The target was a pyridoxamine 5'-phosphate oxidase N-terminal domain-containing protein.

Target sequence: MDKITDDVKKVLEKIQWGSVATASKDGVPNVSPKGSFRIVDEQTIRFADIFSEHTRKNLMENPRVAIDIVDAETASGYQLKGTATLADSGPEFEAAKEELAGMGFPSPKNLVTVTVTEVYSMKPEGG

Starting nanobody, numbered sequentially: EVQLVESGGGVVQPGGSLRLSCAASGFILSLFISYWYRQAAGIERELIARIYRDGTTNYVDSVKGRFTISRDNSENTMYLQMNSLRAEDTGLYYCAKDSFDPRRGIPLIIWGQGTLVTVSS

The predicted pose of the binder on its target:
Amino acid sequence: MDKITDDVKKVLEKIQWGSVATASKDGVPNVSPKGSFRIVDEQTIRFADIFSEHTRKNLMENPRVAIDIVDAETASGYQLKGTATLADSGPEFEAAKEELAGMGFPSPKNLVTVTVTEVYSMKPEGG
Amino acid sequence: EVQLVESGGGVVQPGGSLRLSCAASGFILSLFISYWYRQAAGIERELIARIYRDGTTNYVDSVKGRFTISRDNSENTMYLQMNSLRAEDTGLYYCAKDSFDPRRGIPLIIWGQGTLVTVSS
Repeated sequence: MDKITDDVKKVLEKIQWGSVATASKDGVPNVSPKGSFRIVDEQTIRFADIFSEHTRKNLMENPRVAIDIVDAETASGYQLKGTATLADSGPEFEAAKEELAGMGFPSPKNLVTVTVTEVYSMKPEGG
Repeated sequence: EVQLVESGGGVVQPGGSLRLSCAASGFILSLFISYWYRQAAGIERELIARIYRDGTTNYVDSVKGRFTISRDNSENTMYLQMNSLRAEDTGLYYCAKDSFDPRRGIPLIIWGQGTLVTVSS
């Protein structure tokens, strides 16, 4: 079981956005950028679904997800893989609404919680 | 509406000090990485200082030891304390933050309009 390290946290604090990959039950891929990531603990990262139709649709039928956070300035980054759950109510969802409002963003349709199992450093080939 | 507004620029003698302010509205400043940039005439904007969400700071070598970036979360305002000013510090100073447009799904930088600092005898 890989963990979300301090190095991953530092990249995400700098970049503050990443790409989320999902797939339908039949494997049809989708990629959607998100700008609301929050690391909850060593194995948990969350993001809000505000406008994405395909990400939500895919996660309803296939919980597998990958997240790519890249710092072009240092040519580095991380990929996090795991499984997602969706929430549209409850205290964590309501806290996410308030956090998004503080960012100046609209209310989410869903809070997406990802249990991370794999973390890869993004290195050039041979690295 | 998300805005950054700089103030505190002016004319100062070499060796003098100025404190710049950057007031944020429409969002909570401490949720983002924030920056000070400067632009001298005929030169591209230069990053000079940043403050991370956890309050740690980073500076370019030309201002280390002379400039201090800080943030007052209760006032939703970021500051740049500039000491031991030199003629080469003359320029237009901007505060900025990284942001993200959730509708278009793109990263972007939000800039203030700038405040002029002139260091002259």

All structures and binding effects were computed predictions, not laboratory measurements.

## Variant 1: F32V, D98Q

In the binder, F32 of CDR1 rested on target M103, while D98 of CDR3 grazed target K14. The variant behaved as an improved binder in the prediction and became the template for further edits. V32 kept the M103 contact, and Q98 lay against target Q16 and W17. A longer, neutral side chain may have suited this loop better than aspartate, although neither edit was tested alone.

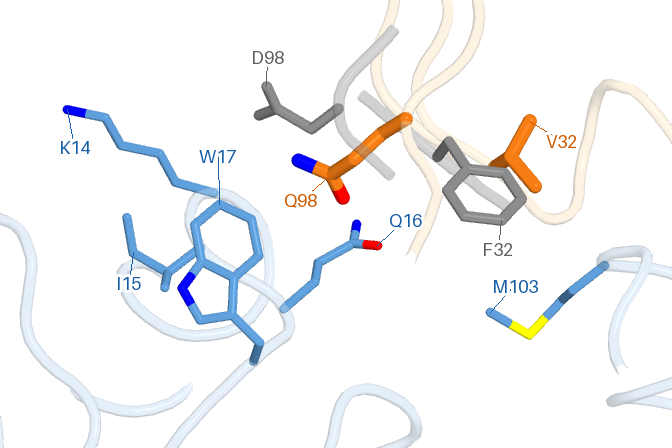
D98Q and F32V near target Q16, W17 and M103, with old side chains gray, new ones orange and target residues blue. These views use one predicted model apiece and draw its polar contacts as dashes; a bond that most other predictions lack is treated as absent in the text.

## Variant 2: I28Y, V32F, Y52W

Binder I28 shared a backbone hydrogen bond with target G102, while V32 and Y52 touched target M103 and K14, respectively. Predicted binding was judged worse than the template's. Those contacts survived and W52 added target E13, but hydrogen bonds from binder R53 to target E13 and binder K97 to target M103 disappeared. The larger rings may have displaced neighbouring loops.

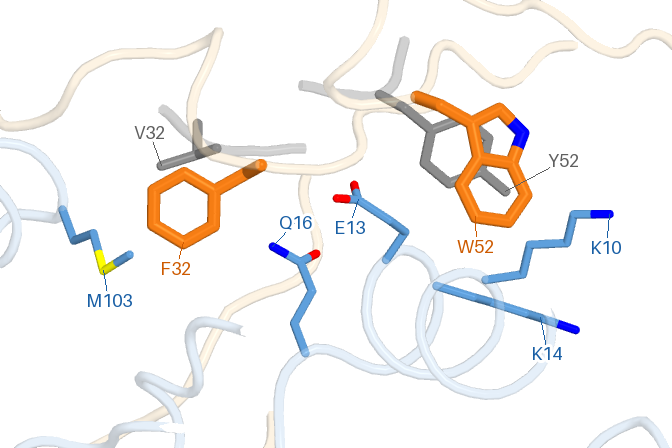
Y52W and V32F with target E13, K14 and M103.

## Variant 3: I28T, P107R

Binder I28 sat against target G102, and P107 in CDR3 against target W17. Modelled binding was far weaker than in the template. No reliable placement emerged, so contacts could not show which edit was responsible.

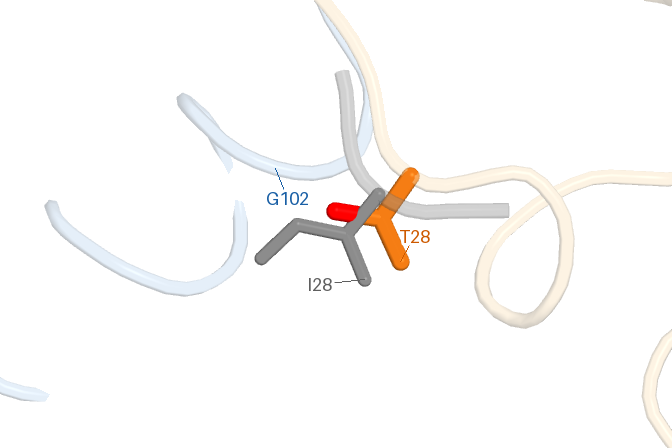
I28T beside target G102.

## Variant 4: L31W, R53Y

Binder L31 covered target G102 and M103, and R53 in CDR2 formed a salt bridge with target E13. Predicted affinity sank far below the template's. The binding geometry was uncertain, but tyrosine could not supply arginine's charge, and tryptophan may have crowded the target helix.

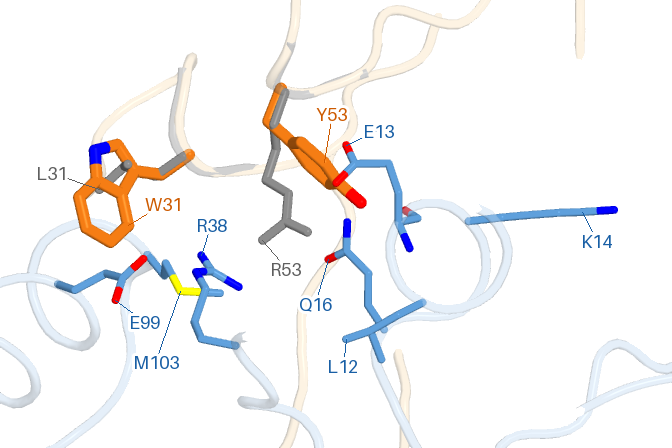
L31W and R53Y, overlaid on the earlier pose, with target E13, Q16 and M103.

## Variant 5: I33W, Q98R, G105N

Binder I33 and Q98 both touched target Q16, Q98 also reached target W17, and G105 skimmed target P33. The variant behaved as a compromised binder in the prediction. Its contacts were unresolved, though two enlarged side chains may have competed for room around Q16.

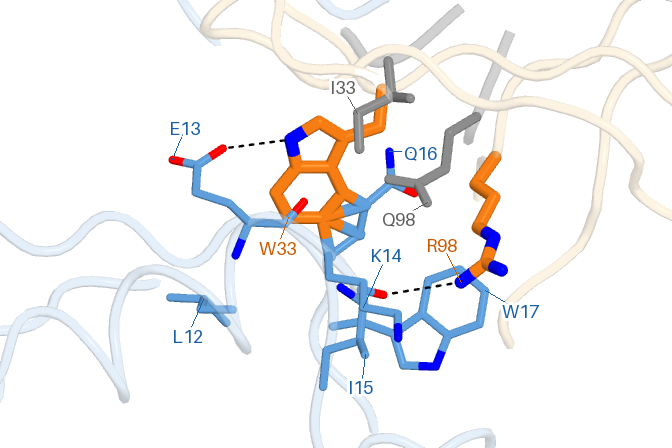
I33W and Q98R near target I15, Q16 and W17.

## Variant 6: F27L, P102L, G105V

Binder F27 touched target M103, P102 nestled against target I50, F51 and P106, and G105 lay near target P33. Computed binding was judged far worse than the template's. No dependable pose was found. All the replacements were hydrophobic, suggesting that shape or backbone geometry also mattered.

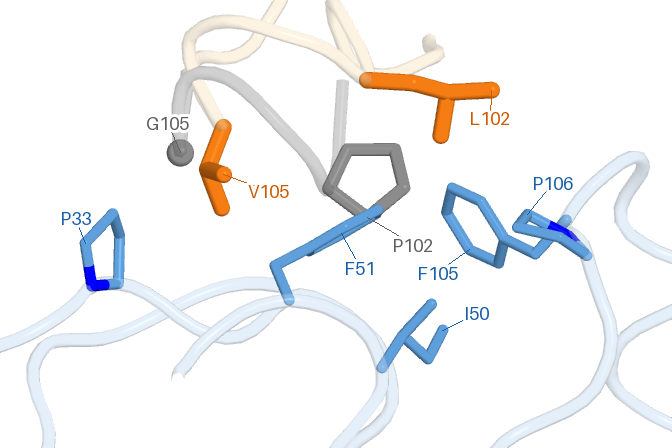
P102L and G105V with target P33, I50, F51 and P106.

## Variant 7: V32F, Q98D, S99D

These edits restored two starting residues and replaced binder S99, which grazed target F105. V32 had touched target M103, and Q98 target Q16 and W17. The predicted interaction was much weaker than in the template. The binder could not be placed reliably; beyond undoing the earlier gain, the edits created adjacent negative charges that may have been costly to bury.

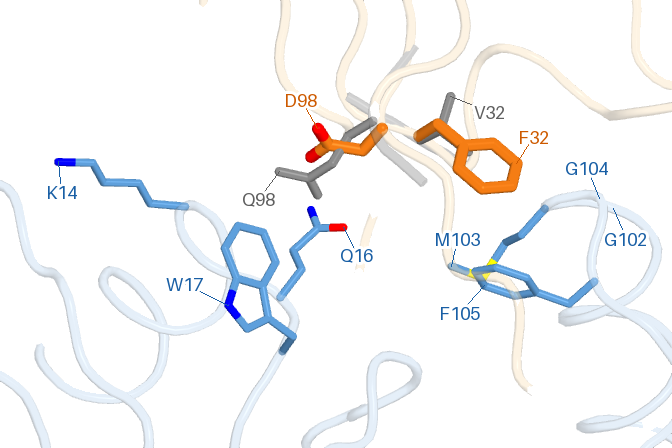
Q98D and V32F, overlaid on the earlier pose, with target Q16, W17 and M103.

## Variant 8: I28L, V32L

Binder I28 and V32 met the target helix at G102 and M103. Expected affinity fell below the template's. Both leucines kept these contacts, but binder K97 lost its hydrogen bond to the M103 backbone. Even conservative changes in shape may have disturbed this fit.

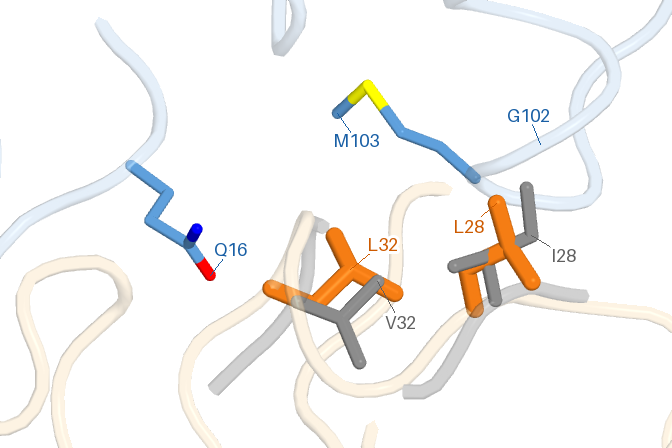
I28L and V32L beside target G102 and M103.

## Variant 9: G105N, P107A

Binder G105 brushed target P33, and P107 rested on target W17. The variant was modelled as a poorer binder than the template. N105 gained packing with P33 and a hydrogen bond to target S32, but A107 made no lasting contact, and binder R53 lost packing and a hydrogen bond with target E13. The losses apparently outweighed the gains.

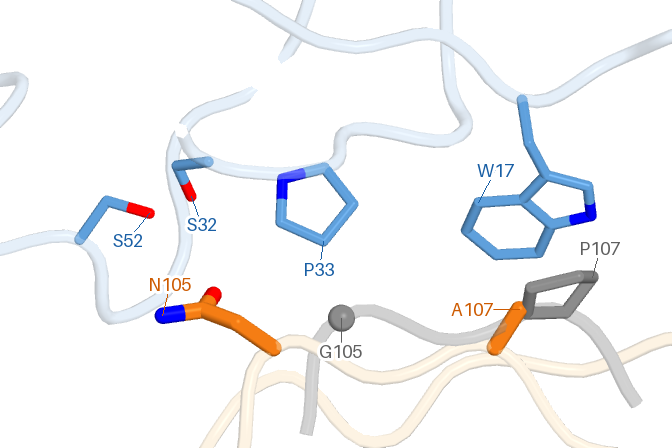
G105N and P107A with target W17, S32 and P33.

## Variant 10: L31D, Q98S

Binder L31 lay on target G102 and M103, and Q98 on target Q16 and W17. Against the template, predicted binding was judged far worse. The pose was undetermined, but aspartate plausibly suited the nonpolar methionine poorly, and serine offered little packing surface.

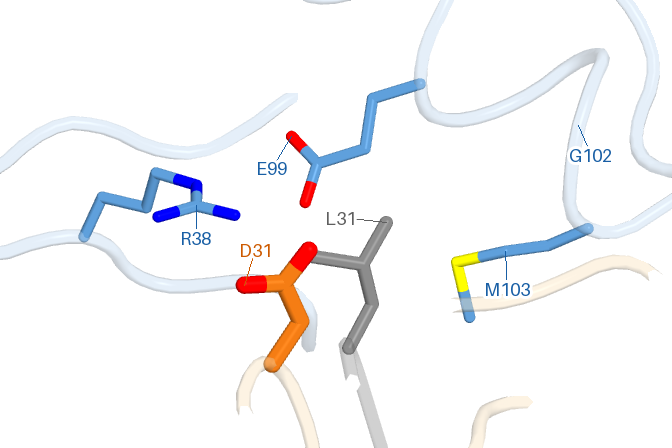
L31D near target E99, G102 and M103.

## Variant 11: Y52R, F100R, P107R

Binder Y52 touched target K14, P107 touched target W17, and F100 sat among target W17, P33, K34, G35 and F105. Computed binding was far weaker than in the template. No trustworthy arrangement emerged. Possible causes included losing the enclosed F100 ring and placing a positive charge beside K14.

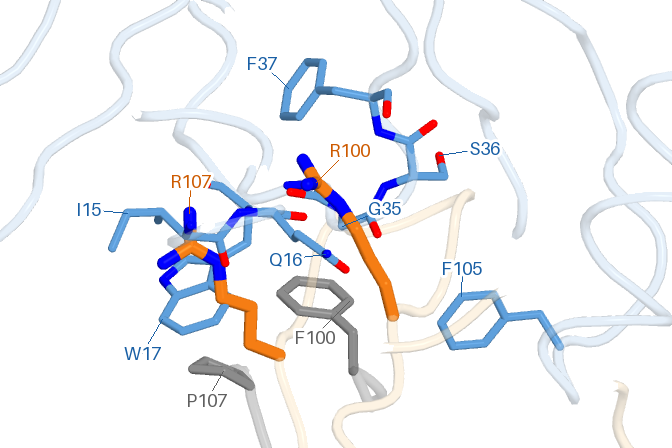
F100R and P107R, overlaid on the earlier pose, with target W17, K34 and F105.

## Variant 12: S99G, G105Y

Binder S99 and G105 made only glancing contact with target F105 and P33, respectively. Predicted affinity dropped below the template's. Y105 lay against target F51 and S52 and hydrogen-bonded to the F51 backbone, but binder R53 lost contacts with target E13, as did F100 with target K34. Accommodating tyrosine, or loosening the loop with glycine, may have shifted the binder.

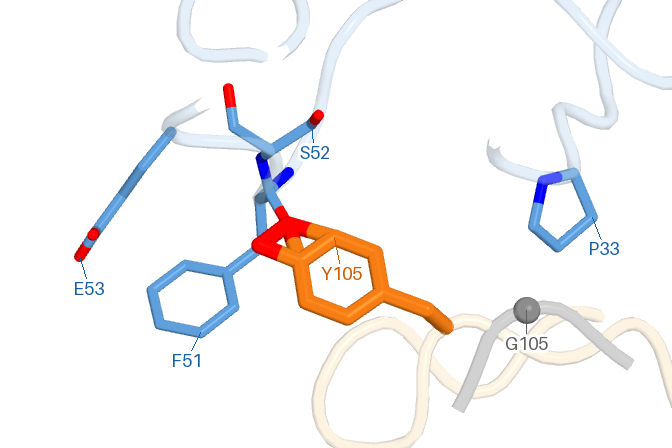
G105Y with target P33, F51 and S52.

## Variant 13: V32F, Q98L, R103L

Binder V32 contacted target M103, Q98 target Q16 and W17, and R103 target F51. The variant behaved as a severely compromised binder in the prediction. Without a reliable pose, contacts offered no explanation.

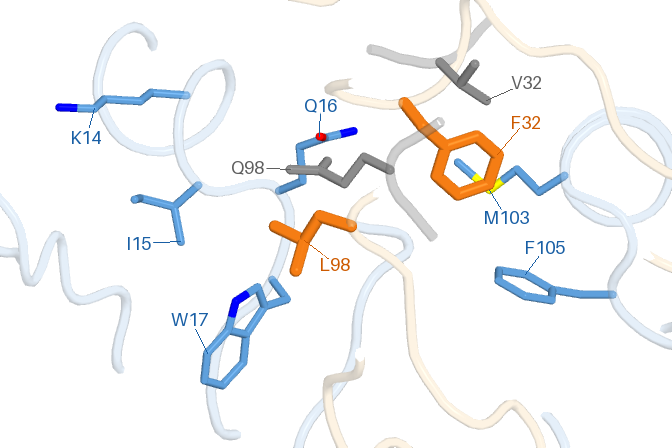
Q98L and V32F near target Q16, W17 and M103.

## Variant 14: Q98P, I106L, P107R

Binder Q98 touched target Q16 and W17, P107 touched W17, and I106 had no persistent contact. Predicted binding was judged far better, and the variant became the template. P98 kept both contacts, R107 spanned target W17 and P33, and L106 stayed unengaged. New hydrogen bonds joined the binder's I33 backbone to target Q16 and binder R53 to the target's L12 backbone, while R53 gave up contacts with target E13.

Proline may have stiffened CDR3 in a favorable shape, but no edit was isolated. P107R had also appeared in variants 3 and 11, so its effect either depended on context or was outweighed by accompanying edits.

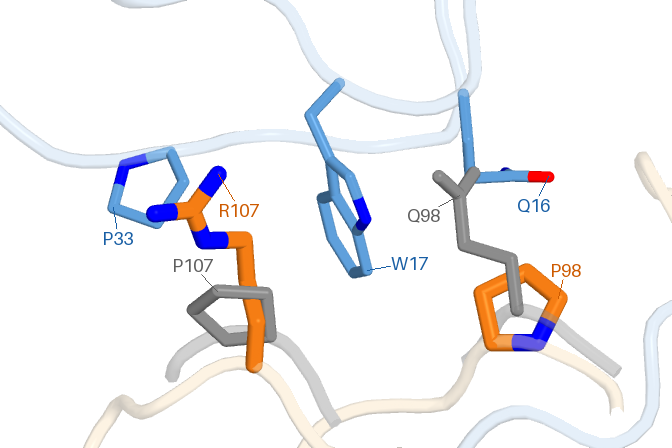
Q98P and P107R with target Q16, W17 and P33, the old binder overlaid on the new pose.

## Variant 15: S99A, G105A

In the new template, binder S99 hydrogen-bonded to the target's G104 backbone and touched its F105, while G105 grazed target F51. Modelled binding was far weaker than in the template. A99 lost that bond and scarcely reached F105, A105 had no stable contact, and binder F100 lost its packing with F51. The missing serine hydroxyl was a likely cause, although replacing the flexible glycine may have contributed.

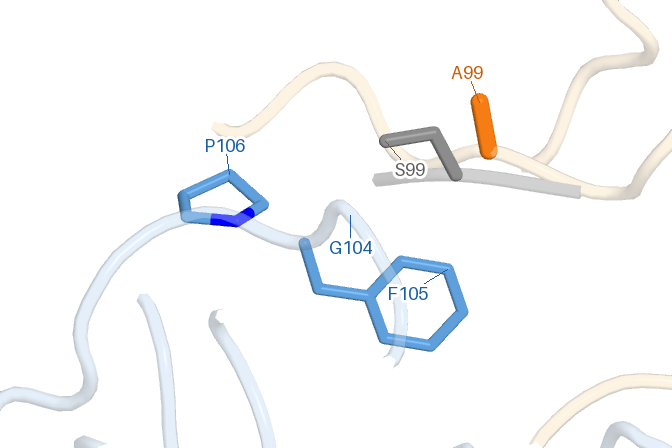
S99A beside target G104, F105 and P106.

## What the predictions favored

The best design was variant 14, carrying F32V, D98P, I106L and P107R relative to the start. It was predicted to bind far better than the starting nanobody, with a confidently modelled interface.

Final sequence: EVQLVESGGGVVQPGGSLRLSCAASGFILSLVISYWYRQAAGIERELIARIYRDGTTNYVDSVKGRFTISRDNSENTMYLQMNSLRAEDTGLYYCAKPSFDPRRGLRLIIWGQGTLVTVSS

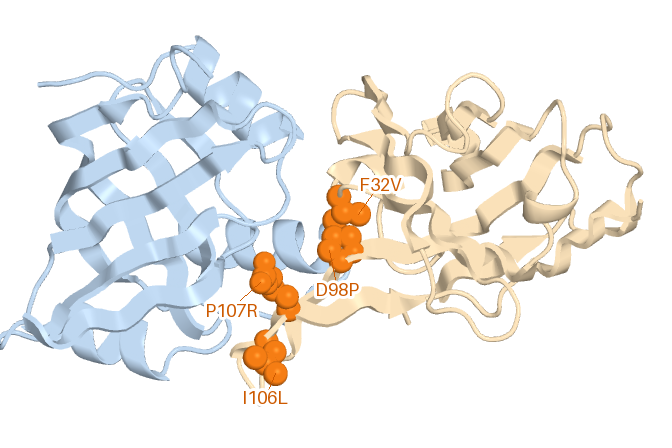
The final complex, with the target pale blue, the binder pale orange and side chains differing from the start as orange spheres.

At the target's G102 and M103, the predictions favored closely fitted hydrophobic binder residues: aromatic F27, aliphatic L31 and small V32. The target backbone from G102 to G104 was held by hydrogen bonds from the binder's I28 backbone, K97 amine and S99 hydroxyl.

Around target W17, they favored compact P98, the long side chain of R107 and aromatic F100, which also reached target I50 and F51. Nearby, binder P102 met target P106. Along target L12 to Q16, binder I33 and Y52 supplied packing, while R53, T56 and the I33 backbone supplied hydrogen bonds.

The predictions disfavored variants with bulkier residues at binder positions 31 to 33, charge at 31 or 100, or replacement of R53, S99 or G105, even when new contacts appeared. Because every variant combined edits, these preferences for individual positions remained inferences.